# Mutating a minibinder against a YceI-like protein

The target is a lipid/polyisoprenoid-binding YceI-like domain-containing protein from Chloroflexota.

Target sequence: MNQRNTGDLADVTFLIGEGSEATFTVREQLSRLPLPNDAVVRTSAISGEIYLDGRTSVIQIDLHQLSSDQRLRDRYVRERMFPNDPIASFAVAEFGQLPEGFTVGETVTGMVTGILTLREVTMPLSFEVEARDDGDVLFVLGRTSFTWADFGIRPPNIAGRIQVRDEVRVEILLAARPFTQAPR

Starting binder: GVDIDLMVELFKQMVEGIFDEEVLDYIANIIFDHYAGDLDKEEREKIKKEFMERVDEVVKELKLA

Co-folded model of the target and the binder:
């Protein structure tokens, strides 16, 4: 669909797809060397649906598809941190009121609050968001942070030599396309 | 300037008692990124090659001990 149905945001599903990316950044350091570096893990394995008509939006990230510049870090995330719980799930609880007739090309900013589920722990989490519908794609850029402690996770320490600090910074880019009718 | 001798000495200190090659490689890359990560691409590749050759020598010595 090359053109959004401008008069009917009700019943429109914005399907998350190509162009979406989740980025998680932590500070890591070698033991005895308090000179931290950023460790950045990313994935495009984001799925879900965005609704602007009051239905609950749910965004899911496949944590087993996170990758970085270090194979051992990627394996640690998959096998040690989330062996049985590969999906982070965010369900929107409060979605700021959008301007009537959400204008194509206009950036809207606000806060989105919802419930993040990670390893069977649920926590409220708020994202600062910027959203823009360019006529073909709804882009949402969200930023937040949490701590490992918020989810009962001890900060990672790999091989007793690589210590991760407590804060996790999160940046989520969603690219979502309108889907107004499925075959069947 | 980047001090490769310092980087190698730090590597030696950090890897005592470690034999897992993936862990050793990870430690080497953290040291390299900390000291040389902001260099331009050509210089960074040159320094990384020299550093990793020294790292390989250290790893070889560890496995012989």

Every structure and binding outcome here is a computed prediction, and nothing has been measured.

## Q13D

We begin with Q13D, which makes no appreciable difference in silico. Q13, in the binder's first helix, only grazes target R32. Aspartate could pair with that arginine, but in this model it stays just as peripheral. The starting design remains the current lead.

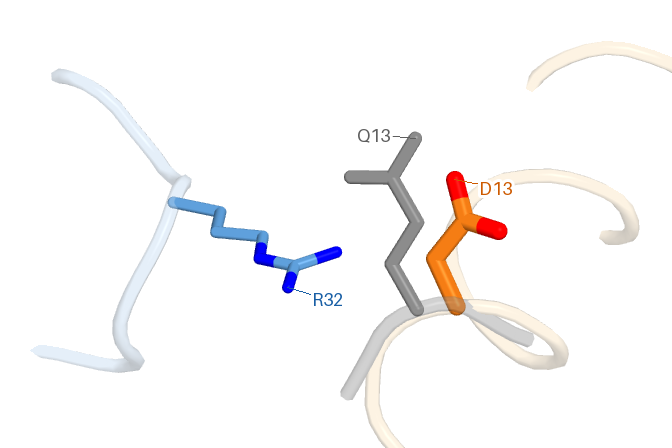
Q13D beside target R32, with the old side chain in gray, the new one in orange and the target in blue. In every panel, a dashed line is a polar contact in that particular model; the discussion ignores those that don't recur across predictions.

## I27Y

I27Y, in the second helix, performs about as well as the current lead in silico. Isoleucine rests against target L30 and R161, whereas tyrosine lies against target L30 and L33 and hydrogen-bonds to the S31 backbone. The backbones of binder M14 and E16 also switch their hydrogen bonds from target R161 to R32. This looks like an even trade, and I27 stays.

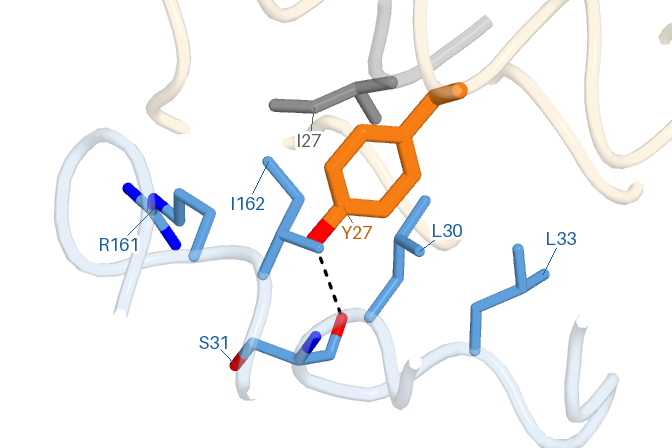
I27Y with target L30, S31, L33, R161 and I162.

## E22K

Reversing a charge with E22K is expected to hurt. E22, in the second helix, forms a salt bridge with R75 on a target helix. The lysine variant cannot be placed reliably on the target, plausibly because an attraction has become a repulsion. We keep glutamate.

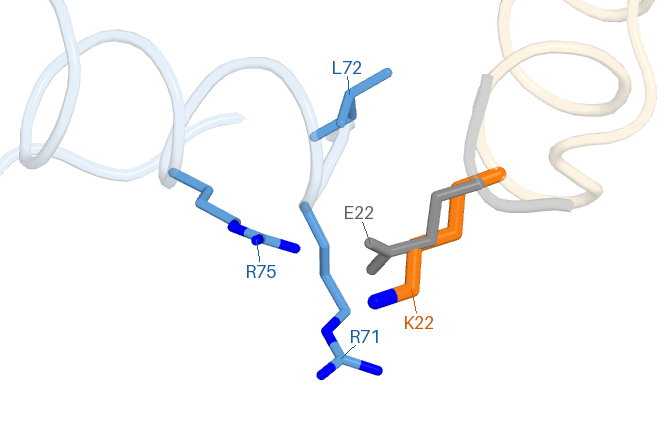
E22K near target R71, L72 and R75.

## E16D/Y26P

The E16D/Y26P variant underperforms badly in silico, and its binding geometry is uncertain. Binder E16, in a loop, reaches target R161 through its backbone. Binder Y26 hydrogen-bonds to target E28 and R73 and nestles among Q70, L72, I158 and I162. Proline removes that ring and tends to disrupt helices, making it the likelier culprit, although the mutations are not tested separately. Neither is kept.

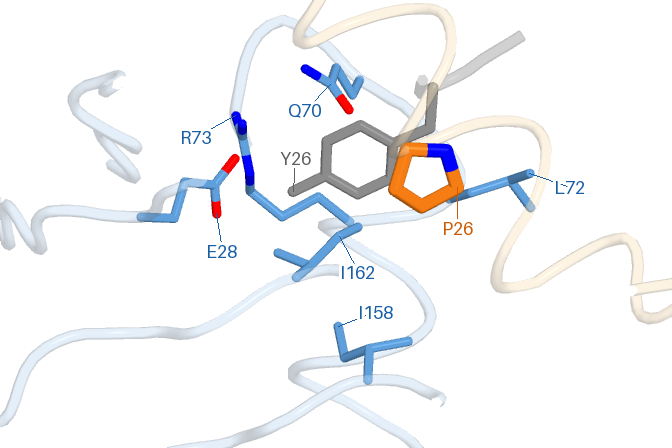
Y26P with target E28, Q70, L72, R73, I158 and I162.

## I30Y/D33N

Next comes I30Y/D33N, which outperforms the current lead in silico. Both sit in the second helix. Binder I30 offers only nonpolar contact, with target L30 and I162. Tyrosine keeps this, extends along the strand residues E28, Q29 and N37, and hydrogen-bonds to the target backbone at E28, L30, L35 and N37.

Meanwhile, binder D33 sits uncomfortably near another negative charge, target D69, and neutral asparagine hydrogen-bonds to it instead. Either mutation could explain the gain, and the pair carries forward as the current lead.

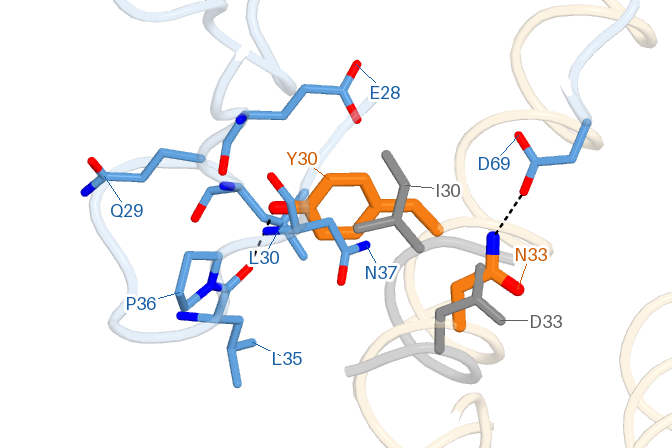
I30Y/D33N with target E28, Q29, L30, L35, P36, N37 and D69.

## Y26M

Y26M is expected to hurt severely. The model finds no dependable placement for this variant, so we cannot inspect its contacts. Methionine lacks both the flat ring and the hydroxyl, and presumably cannot replace tyrosine's packing and its hydrogen bonds to target E28 and R73. Y26 stays.

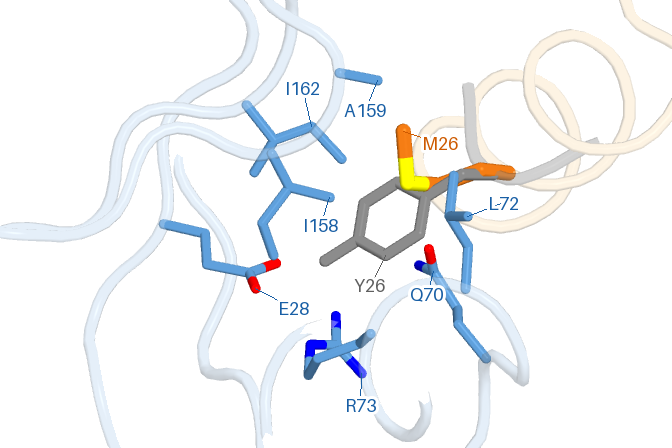
Y26M among target E28, Q70, L72, R73, I158, A159 and I162.

## Y30W

With Y30W, the binder underperforms in silico. Tryptophan covers the same patch, adds packing against target L35 and P36, and hydrogen-bonds to target E28. But tyrosine's side-chain hydrogen bonds to the target backbone disappear. Those polar contacts seem to be worth more than a larger ring, so we retain Y30.

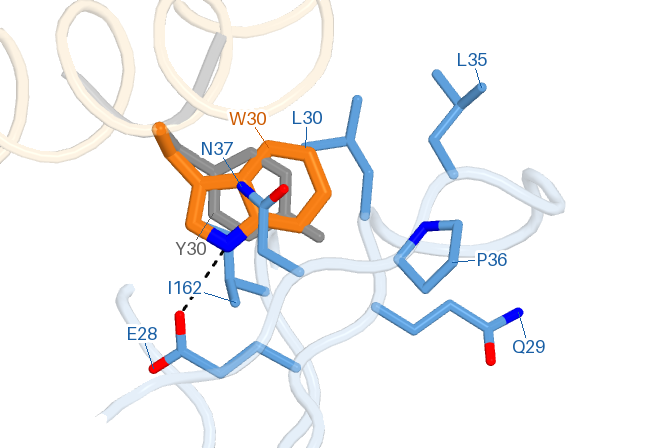
Y30W with target E28, Q29, L30, L35, P36, N37 and I162.

## E22Q/Y26F

E22Q/Y26F also underperforms the current lead in silico. Glutamine reduces the salt bridge with target R75 to a hydrogen bond. Phenylalanine still fits against target Q70, L72, I158 and I162, but without a hydroxyl it loses E28 and R73. Each mutation gives up polar chemistry, and we cannot divide the cost between them. The pair is dropped.

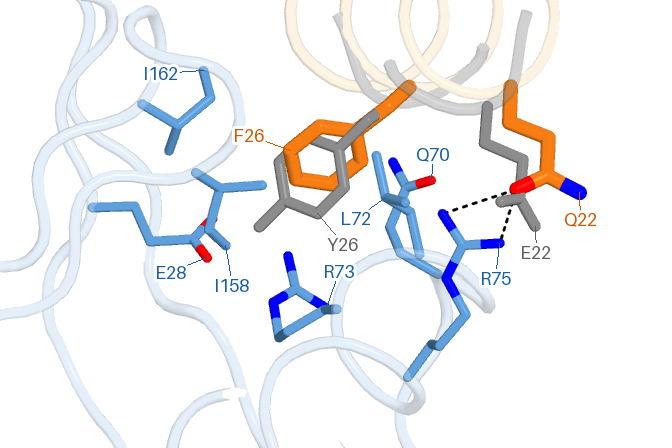
E22Q/Y26F with target E28, Q70, L72, R73, R75, I158 and I162.

## L24K

L24K is expected to help. Neither leucine nor lysine at this second-helix position touches the target consistently, so the contacts do not explain the gain. Lysine may simply suit the binder's own surface better, though that is a guess. It joins Y30 and N33 in the current lead.

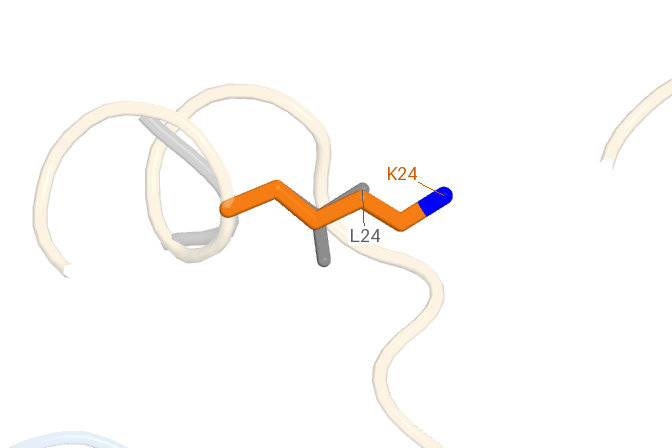
L24K, with no target residue close enough to draw.

## Y26M with K24 present

On this background, Y26M underperforms by a wide margin in silico. This time we can see the contacts: methionine lies against target Q70, L72, I158 and I162, but the hydrogen bonds to E28, R73 and Q70 are gone. Filling the site with a nonpolar chain is apparently not enough, and tyrosine remains.

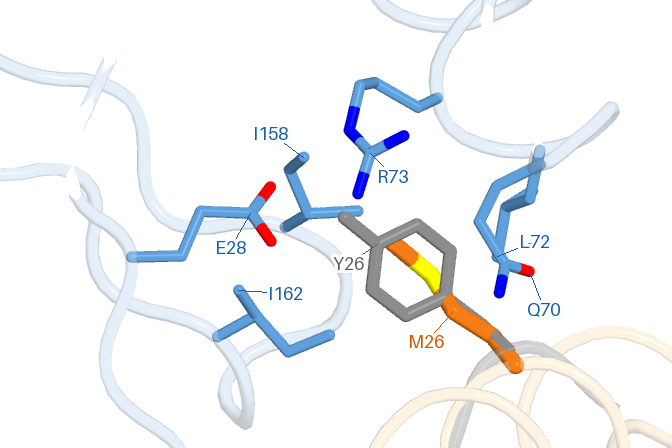
Y26M with target E28, Q70, L72, R73, I158 and I162.

## D40P

The computed result for D40P is essentially a tie. Position 40 lies in a binder loop, where neither residue has a lasting contact with the target. Binder M14 slips off target L33 at no evident cost. Proline seems tolerated here, but it is not adopted.

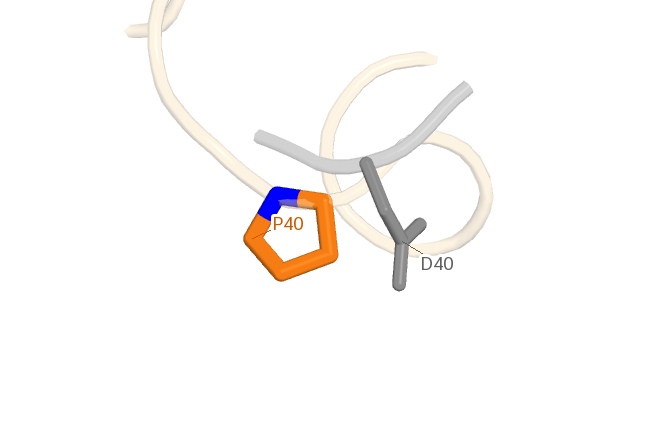
D40P, with no target residue near enough to show.

## Q13D with K24, Y30 and N33 present

Q13D now strongly outperforms the current lead in silico. Binder Q13 has no stable partner, whereas aspartate forms a salt bridge with R32 on a target loop. Nearby packing adjusts too: binder M14 moves from target L33 to R32, and binder I31 regains target L30. Some hydrogen bonds to the target backbone at L35 and P36 are lost.

The same mutation was neutral in the starting design, so the intervening changes may have positioned the binder to use this charge pair. This variant becomes the current lead.

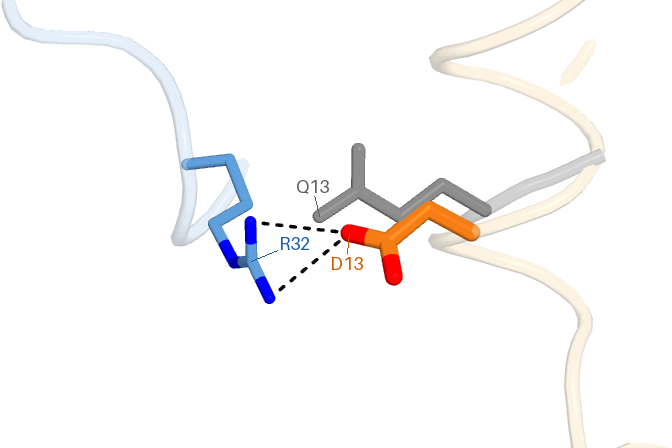
Q13D next to target R32.

## H34W

Enlarging a second-helix ring with H34W is expected to hurt. Histidine contacts target L33, L35 and N37 and hydrogen-bonds to N37. Tryptophan picks up target P34 and a hydrogen bond to the L35 backbone, but the hydrogen bond to N37 goes, as does the one from binder Y30's backbone. The extra bulk may unsettle this arrangement, and we keep H34.

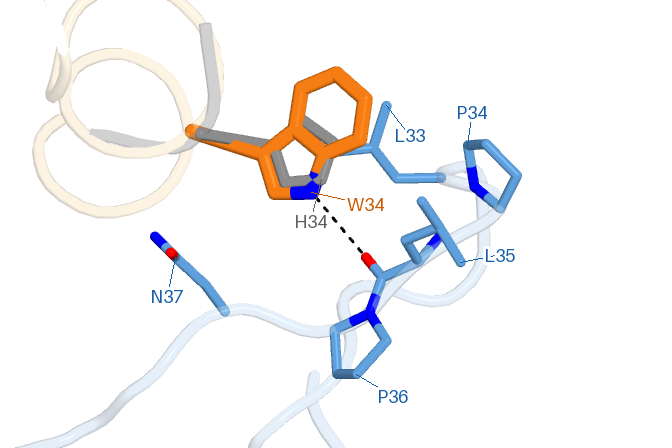
H34W with target L33, P34, L35, P36 and N37.

## D13N

D13N underperforms sharply in silico. Asparagine is nearly the same shape as aspartate but uncharged, and the salt bridge to target R32 vanishes, along with binder M14's packing on that arginine. Since glutamine also fares much worse than aspartate on this background, the negative charge appears to be what matters. D13 stays.

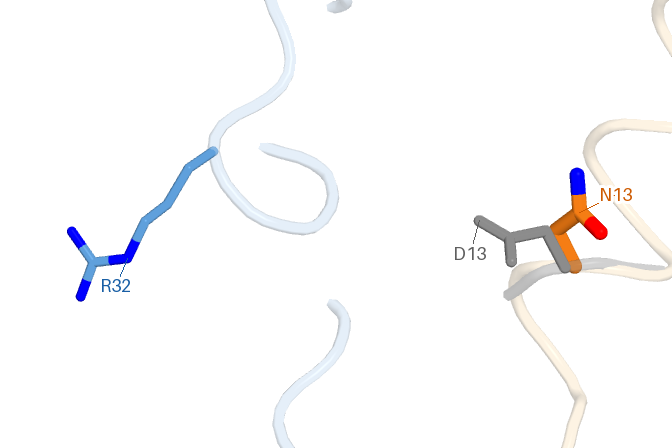
D13N beside target R32.

## M14V/Y26F

Combining M14V and Y26F is expected to hurt a great deal. In the first helix, M14 spans target L30 and R32, and its backbone hydrogen-bonds to R161. The shorter valine keeps only L30, while binder L10 and E16 also lose their hold. Phenylalanine again forfeits the hydrogen bonds to target E28 and R73. Both mutations may contribute, and neither carries forward.

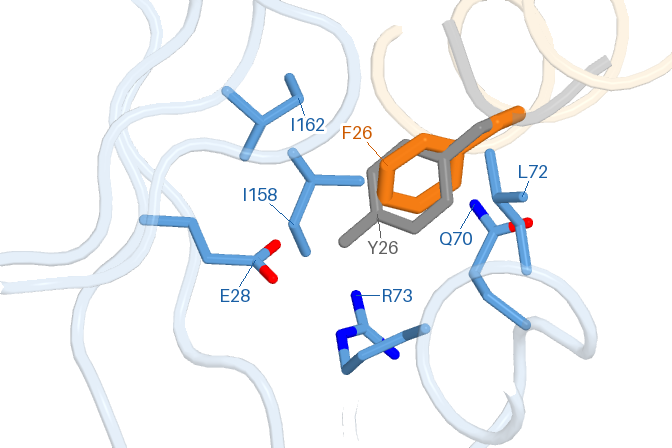
Y26F with target E28, Q70, L72, R73, I158 and I162.

## E22D

E22D is expected to be roughly neutral. The shorter aspartate still forms the salt bridge with target R75, suggesting that charge matters more than reach here. The current lead keeps E22.

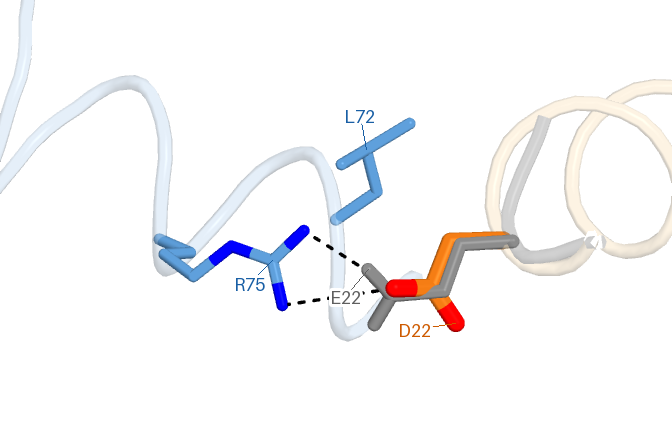
E22D near target L72 and R75.

## The resulting binder and what the target wants

The best design overall carries Q13D/L24K/I30Y/D33N. It far outperforms the starting binder in silico, with a confidently modelled interface.

Final binder: GVDIDLMVELFKDMVEGIFDEEVKDYIANYIFNHYAGDLDKEEREKIKKEFMERVDEVVKELKLA

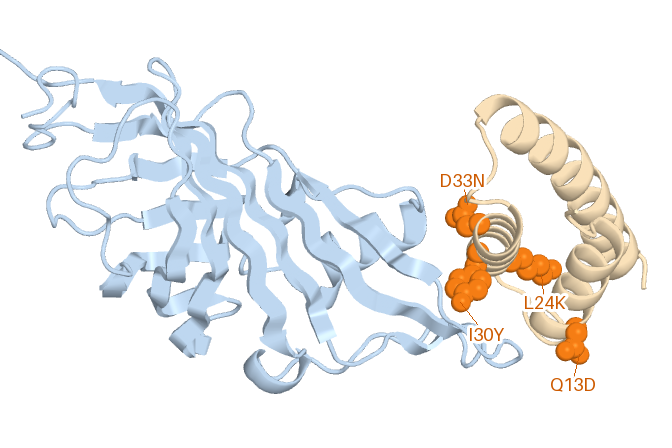
The whole final complex, with the target in pale blue, the binder in pale orange and the mutated side chains as orange spheres.

The predictions favor tyrosines at binder positions 26 and 30, where they combine packing with hydrogen bonding. Y26 joins target E28 and R73 to the nonpolar patch of L72, I158 and I162, while Y30 engages the target backbone around E28, L30 and N37.

They also favor negative charges facing the target's arginines: aspartate at binder position 13 for R32, in the right background, and glutamate or aspartate at 22 for R75. Neutral N33 suits target D69, although it is only tested alongside Y30. Binder H34 holds target N37, and K24 is preferred without a clear contact. Binder L10, M14, I18, I27 and I31 supply nonpolar packing around target L30, R32, L33 and R161.

The models argue against losing the charge at binder position 13, reversing it at 22, replacing Y26, or putting tryptophan at 30 or 34. For predicted binding to this target, matched charges and well-placed hydrogen bonds appear to count for more than added bulk.